# Pairing a minibinder with a strand of a GIY-YIG nuclease

A tryptophan, set near the end of a β-strand, is the most distinctive residue of this site on a GIY-YIG nuclease family protein from Rhodobacterales. Our binder is a 90-residue miniprotein. Nothing here is measured: all structures and effects are predicted.

Target: MTATALYRHYDADGALLYVGVTCDPCRRIAQHESGSSWYTQVASVEVQWFDAREIAIAAERYWISEHNPVHNKNHKTAPVSDHGFLCAEIAAFAAEVVDFGKRHGLKPSTIMQNACLNGKSWNAIVSGKDLTMGTASRARSWMRERDREERAAGKAGAA

Starting binder: DTHTFKVEFGGWTFTVTQEKTDDGYKVKFKARNKDDDDVIEVEIDATVKTYWLRLQKDGDDILATITFILIDGEEREIVLTLPKKKEDDQ

The predicted pose of the binder on its target:
């Protein structure tokens, strides 16, 4: 499995210009610099690494749908938070929950209900509202334990 | 177990080395100027749950911000100013 980066380009005013994923940020950002007309507007880049490409793609889809980057051709209108750093963490967490849900046939709100006894927190998280560190930690721990349990059940089923 | 990532921005090459531990990551950050052999290294003296890197143009300099979330969920930052070039070499 190849670690994959989610990267975000911003202009000098903090507007989100473009979101992408790559296993090679060095090469991909250089391609934008030479080949994308909007790159002259770029004043900053934010990079976060994920352990698997599928998770980075889920985070990319979340960022595009929720933050409407100027150059990604996103059709969804979503409120944009001024919490740049916190928004990035919320997006990464949301992508983890979505990916887990796909693997286990669960809705994200069901995951949050089971992990944190608060299914309503999913709506707050994807709306760009607060995500507490305790909530994120509990949800991640629950998801990890569930994966462990399913591996054990798969072994027992091989009679 | 240990992965190395690179990104280039503003004439600097940034190398991130992460080592997975039982509860998170140990992370080292290295920045090298493309035109010089200047190397700046930062090692986060704690295990982190997650981290990210922001590289921002600040005049001729690059402002590098490493943001990380500790095991207990607390957020920390390390901020570096990476100069364009040494003034006496112009």
């Amino acid at each position: 499995m190849t670690a994959t980066a989610l990267y975000r380009h911003y202009d000098a005013d903090g507007a989100l210009l473009y979101v992408g994923v790559t296993c090679d940020p060095c090469r991909r950002i250089a391609q934008h610099e030479s080949g994308s007309s909007w790159y002259t507007q770029v004043a900053s880049v934010e990079v976060q690494w994920f352990d698997a490409r599928e998770i980075a793609i889920a985070a990319e889809r979340y960022w595009i749908s929720e933050h409407n980057p100027v150059h990604n051709k996103n059709h969804k209108t979503a409120p944009v938070s001024d919490h740049g750093f916190l928004c990035a963490e919320i997006a990464a967490f949301a992508a983890e929950v979505v990916d887990f849900g796909k693997r286990h046939g669960l809705k994200p709100s069901t995951i949050m209900q089971n992990a944190c006894l608060n299914g309503k927190s999913w709506n707050a998280i994807v709306s760009g509202k607060d995500l507490t560190m305790g909530t994120a930690s509990r949800a991640r721990s629950w998801m990890r334990e569930r994966d462990r349990e399913e591996r054990a059940a798969g072994k027992a089923g091989a009679a | 177990d240990t992965h190395t990532f690179k990104v280039e921005f503003g004439g600097w090459t940034f190398t991130v080395t992460q080592e997975k531990t039982d509860d998170g990551y140990k992370v080292k950050f290295k920045a090298r100027n493309k035109d010089d052999d200047d190397v700046i290294e930062v090692e986060i003296d704690a295990t982190v749950k997650t981290y990210w890197l922001r590289l921002q143009k600040d005049g001729d300099d690059i402002l590098a911000t490493i943001t990380f979330i500790l095991i207990d969920g607390e957020e920390r930052e390390i901020v570096l100013t990476l100069p364009k070039k040494k003034e006496d070499d112009q």

The binder's fifth strand pairs with the target backbone at Ala43, Val45 and Val47. Its first strand lies alongside, reaching target Pro25, Cys26 and that tryptophan, Trp49. Replacements always refer to the binder, and each variant is compared with the current lead, initially the starting design.

## The paired strand and its neighbours

Problem: Suppose we swap in F9L, Y51F, W52Y and T67I. Is that a predicted upgrade?

Solution: No, a large downgrade. Binder Phe9 covers target residues Val42 through Val45, whereas the smaller leucine only grazes Ala43. Tyr52 reaches target Phe85 but lacks the tryptophan's hydrogen bond to Glu46. Position 51 still meets Trp49, and 67 stays clear. Either loss could contribute.

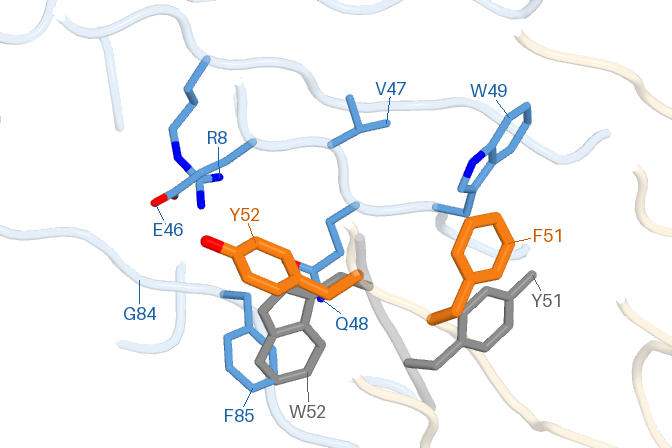
W52Y and Y51F near target Glu46, Gln48, Trp49 and Phe85, with old side chains gray, new ones orange and target residues blue. Only one of the repeated predictions is pictured each time, with dashes for its possible hydrogen bonds; a bond that most other predictions lack is treated as absent in the text.

Problem: Good or bad for binding: E8Y, R54T, L55K and E75D?

Solution: Very bad, the prediction says, and no reliable complex emerges. Binder Leu55 normally rests against target Val45, where a charged lysine plausibly fits poorly. Glu8, which touches target Cys26, also changes, so the cause is uncertain.

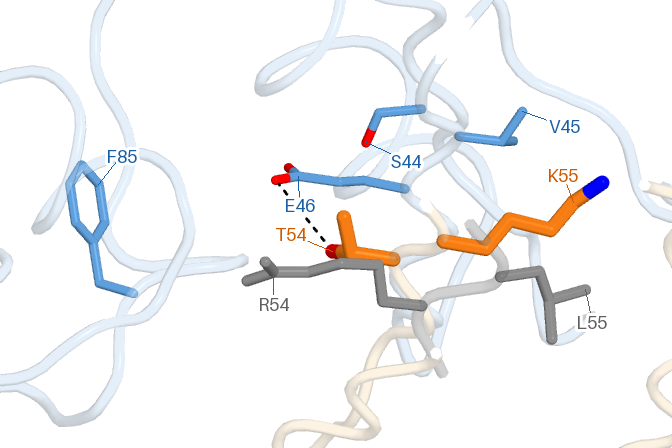
L55K and R54T beside target Ser44, Val45 and Glu46.

Problem: How do K6E, T50N, Y51D and K57M affect affinity?

Solution: Predicted affinity falls sharply, and the binder's placement becomes uncertain. Aspartate puts a charge where Tyr51's ring meets target Trp49, while methionine cannot make Lys57's side-chain hydrogen bond to target Val42. Neither effect is isolated.

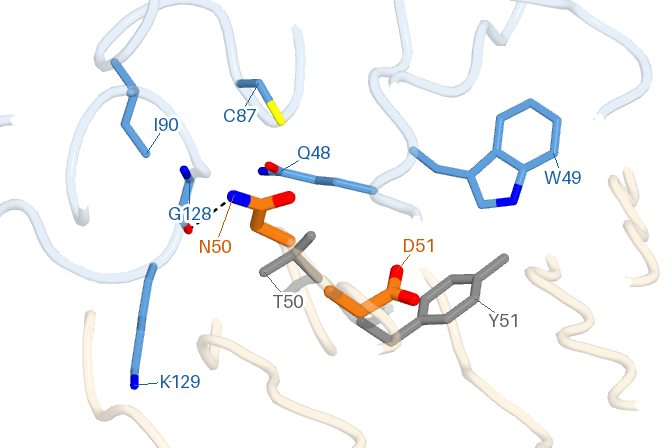
T50N and Y51D near target Gln48 and Trp49.

Problem: Would E75Q be an upgrade?

Solution: No, more of a wash in the model. Neither side chain makes lasting target contact from the seventh strand, so the charge seems to matter little.

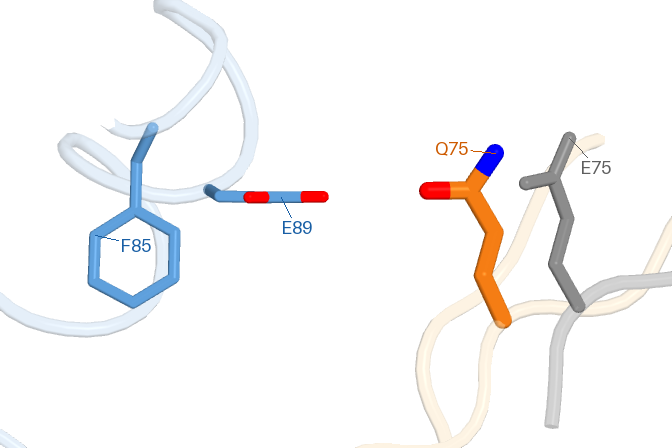
E75Q with target Phe85 and Glu89.

Problem: Is L53A good or bad for binding?

Solution: Neither, as predicted. Binder position 53 hydrogen-bonds to target Val47 through its backbone, which alanine does equally well.

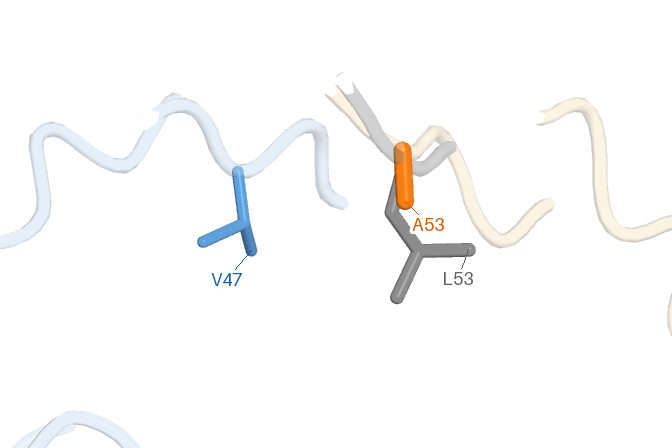
L53A opposite target Val47.

## The aromatic contacts and the strand's polar face

Problem: What do F5L, F9D, Q18A and L55F do to affinity?

Solution: Computed affinity drops steeply, with no dependable docking. The binder gives up two rings, Phe5 against target Trp49 and Phe9 along the target strand, and adds bulk beside Val45. Aspartate at the largely nonpolar position 9 is one suspect.

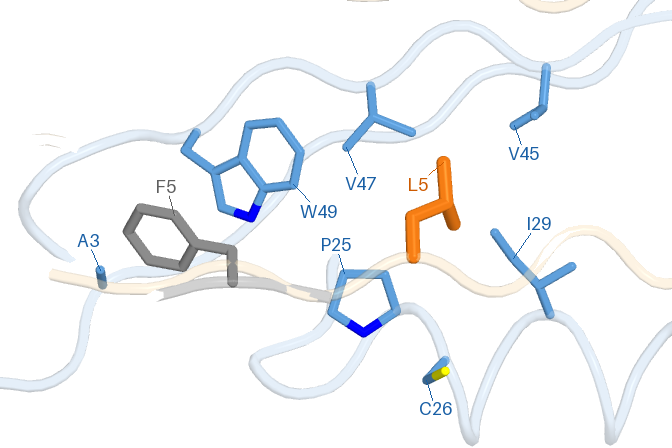
F5L, laid onto the earlier design's pose, near target Ala3, Pro25 and Trp49.

Problem: Suppose we introduce R54V. Does binding improve?

Solution: No, it is a predicted downgrade. Binder Arg54 only brushes target Val45 and Glu46, while valine settles against Glu46, so the contacts do not explain the loss. A positive charge near that glutamate may help.

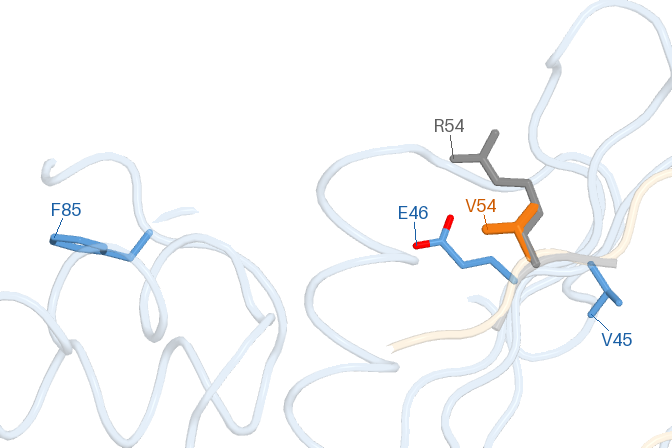
R54V beside target Val45, Glu46 and Phe85.

Problem: Good or bad: W52F, L55F, Q56H and K57R?

Solution: Very bad for modelled binding, with no trustworthy arrangement. All four alter the pairing strand. Phenylalanine lacks the indole NH that Trp52 offers target Glu46, and Phe55 may crowd target Val45, but we cannot separate these effects.

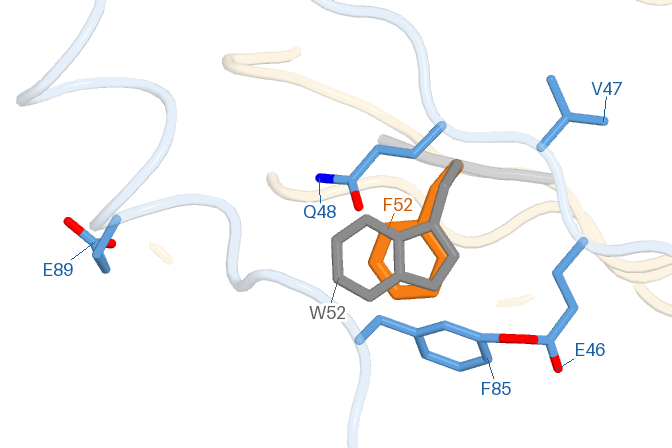
W52F near target Glu46, Gln48 and Phe85.

Problem: How does F5Y affect affinity?

Solution: Predicted affinity increases. Tyrosine keeps the ring's contacts with target Ala3 and Trp49. Its hydroxyl may suit a partly exposed edge, though no new hydrogen bond appears to explain the gain. F5Y enters the current lead.

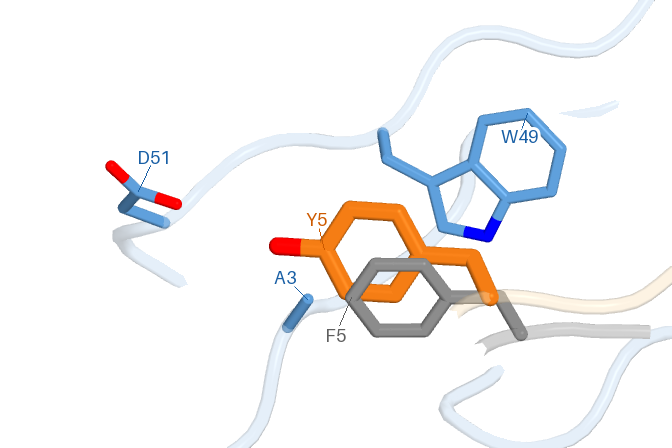
F5Y near target Ala3, Trp49 and Asp51.

## Along the backbone pairing

Problem: Would swapping in K57I be an upgrade?

Solution: No, a large predicted downgrade. The backbone bond to target Ala43 survives, but the side-chain bond to Val42's backbone goes. Binder Phe9 also loses Val42 and Ala43, and binder Val7 loses Trp49, suggesting that the branched side chain disturbs the wider fit.

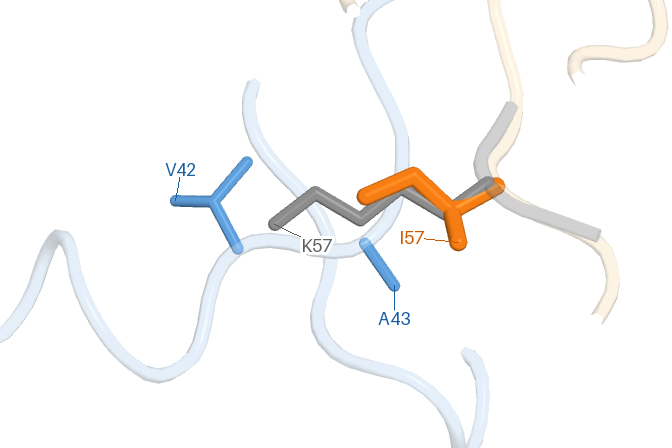
K57I beside target Val42 and Ala43.

Problem: Good or bad for binding: T4H, V39T, L53I and L55I?

Solution: Good, by prediction, and all four join the current lead. Both isoleucines keep their backbone bonds, Ile55 still covers target Val45, and Ile53 now reaches Trp49. Isoleucine favors strands, which may steady the pairing. Positions 4 and 39 stay off the target.

Binder Lys49 also gains a salt bridge to target Glu96, albeit near the like-charged Arg140. Lys57's bond to Val42 disappears, so it seems dispensable. No single replacement can claim the gain.

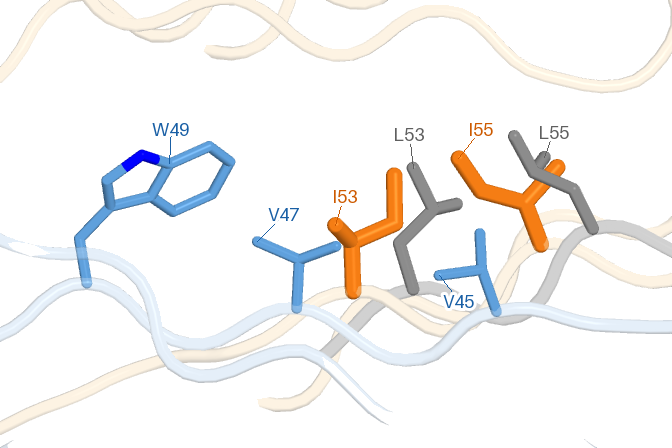
L53I and L55I opposite target Val45, Val47 and Trp49.

## The first strand and the surrounding sheet

Problem: What does K6P do to affinity?

Solution: Computed affinity decreases. Binder Lys6 leans on target Cys26, whereas proline makes a backbone hydrogen bond there. Despite some new contacts elsewhere, the salt bridge to target Glu96 is lost. Proline's rigid ring may distort the first strand.

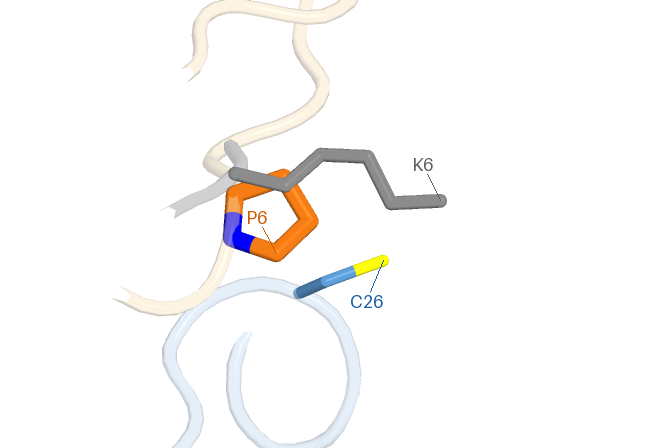
K6P beside target Cys26.

Problem: Suppose we make Y5E, K6R, Y51W and I55V. Is that an upgrade?

Solution: No, the model gives a large downgrade. Glu5 loses target Ala3, and the shorter Val55 no longer covers target Val45. Arg6 and Trp51 keep their partners, but the binder loses other contacts with Pro25, Gln48 and Trp49. Thinner nonpolar packing is a plausible cause.

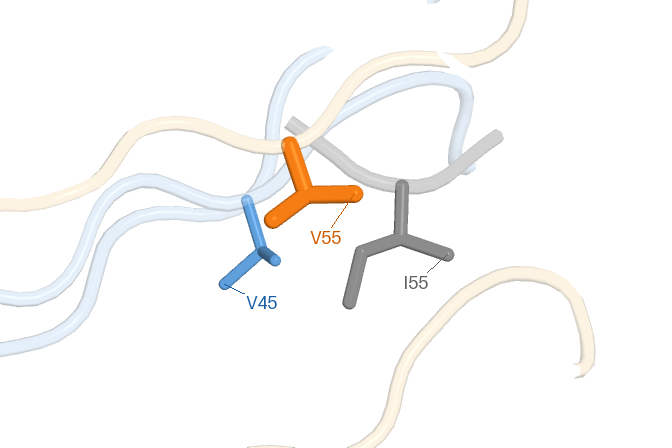
I55V opposite target Val45.

Problem: Is E8L good or bad for binding?

Solution: Very bad, as computed. Binder Glu8 lies against target Cys26, but leucine leaves it and merely skims Ile29. Binder Val16's contact with Trp49 and the Glu96 salt bridge also vanish, suggesting a shifted binder. A greasier side chain need not pack better.

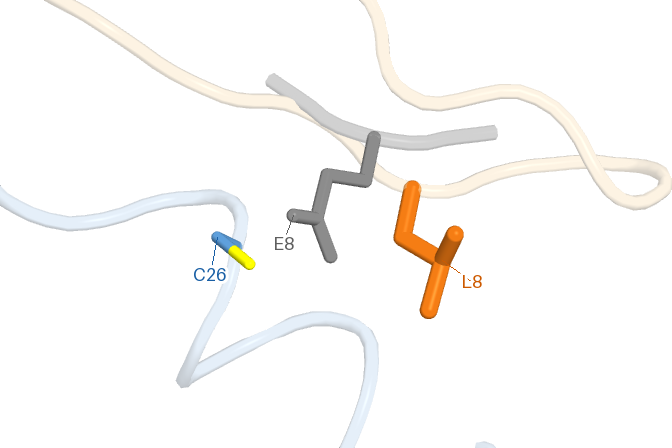
E8L near target Cys26.

Problem: How does T15I affect affinity?

Solution: There is no discernible predicted effect. This second-strand position has no persistent target contact either way, so the current lead keeps threonine.

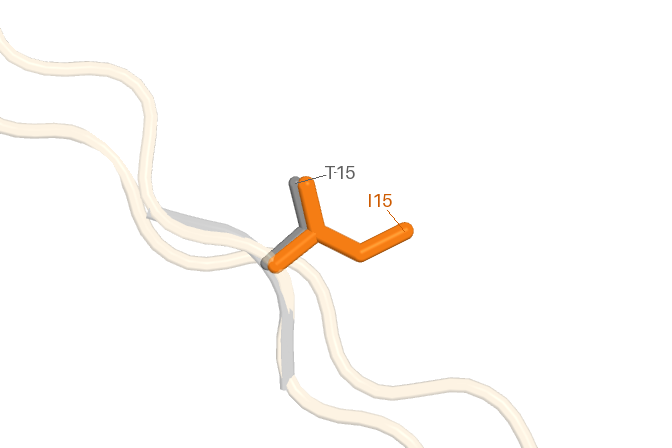
T15I, with no target residue close enough to draw.

Problem: Would F9Y, K49P, K57L and I69R be an upgrade?

Solution: No, a large predicted downgrade, without a credible bound position. Proline cannot supply Lys49's salt bridge to target Glu96, and arginine brings charge where Ile69 meets target Ala88. Positions 9 and 57, both beside target Ala43, change too, so the blame cannot be assigned.

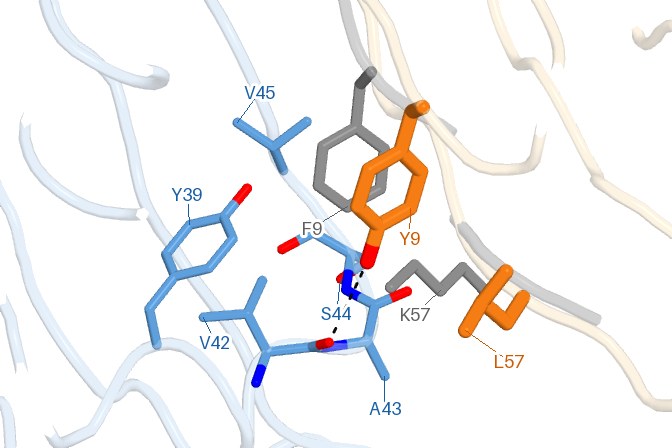
F9Y and K57L near target Tyr39 and Val42 through Val45.

## The whole interface

The best design carries T4H, F5Y, V39T, L53I and L55I. Its modelled interface is confident, and it is predicted to bind far better than the start.

Final binder: DTHHYKVEFGGWTFTVTQEKTDDGYKVKFKARNKDDDDTIEVEIDATVKTYWIRIQKDGDDILATITFILIDGEEREIVLTLPKKKEDDQ

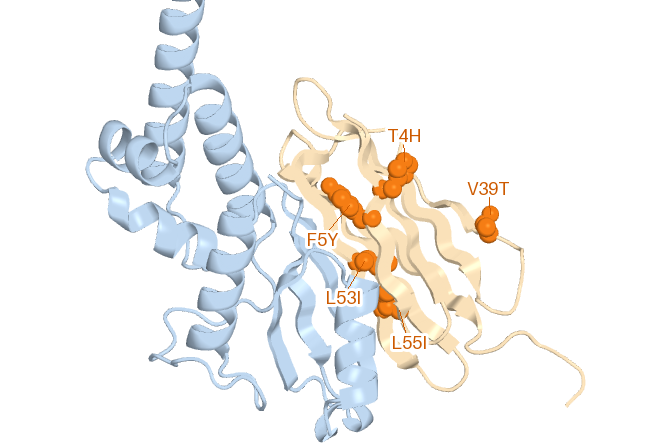
The final complex, with the target pale blue, the binder pale orange and side chains that differ from the start as orange spheres.

The predictions favor a binder whose positions 53, 55 and 57 pair with the backbone of target Val47, Val45 and Ala43. Isoleucine suits 53 and 55, although 53 tolerates alanine. Around target Trp49, they favor Tyr5 and Tyr51, supported by Val7 and Val16. Phe9 covers the strand's other end, and Trp52 combines packing with a hydrogen bond to target Glu46, though these two are only ever replaced within groups. At the margins, binder Lys20 and Lys49 meet target Asp99 and Glu96.

Single replacements argue for keeping Lys6, Glu8, Arg54 and Lys57, and specifically against proline at 6, leucine at 8, valine at 54 and isoleucine at 57. More tentatively, the grouped variants warn against adding charge at the packing positions 5, 9, 51, 55 and 69.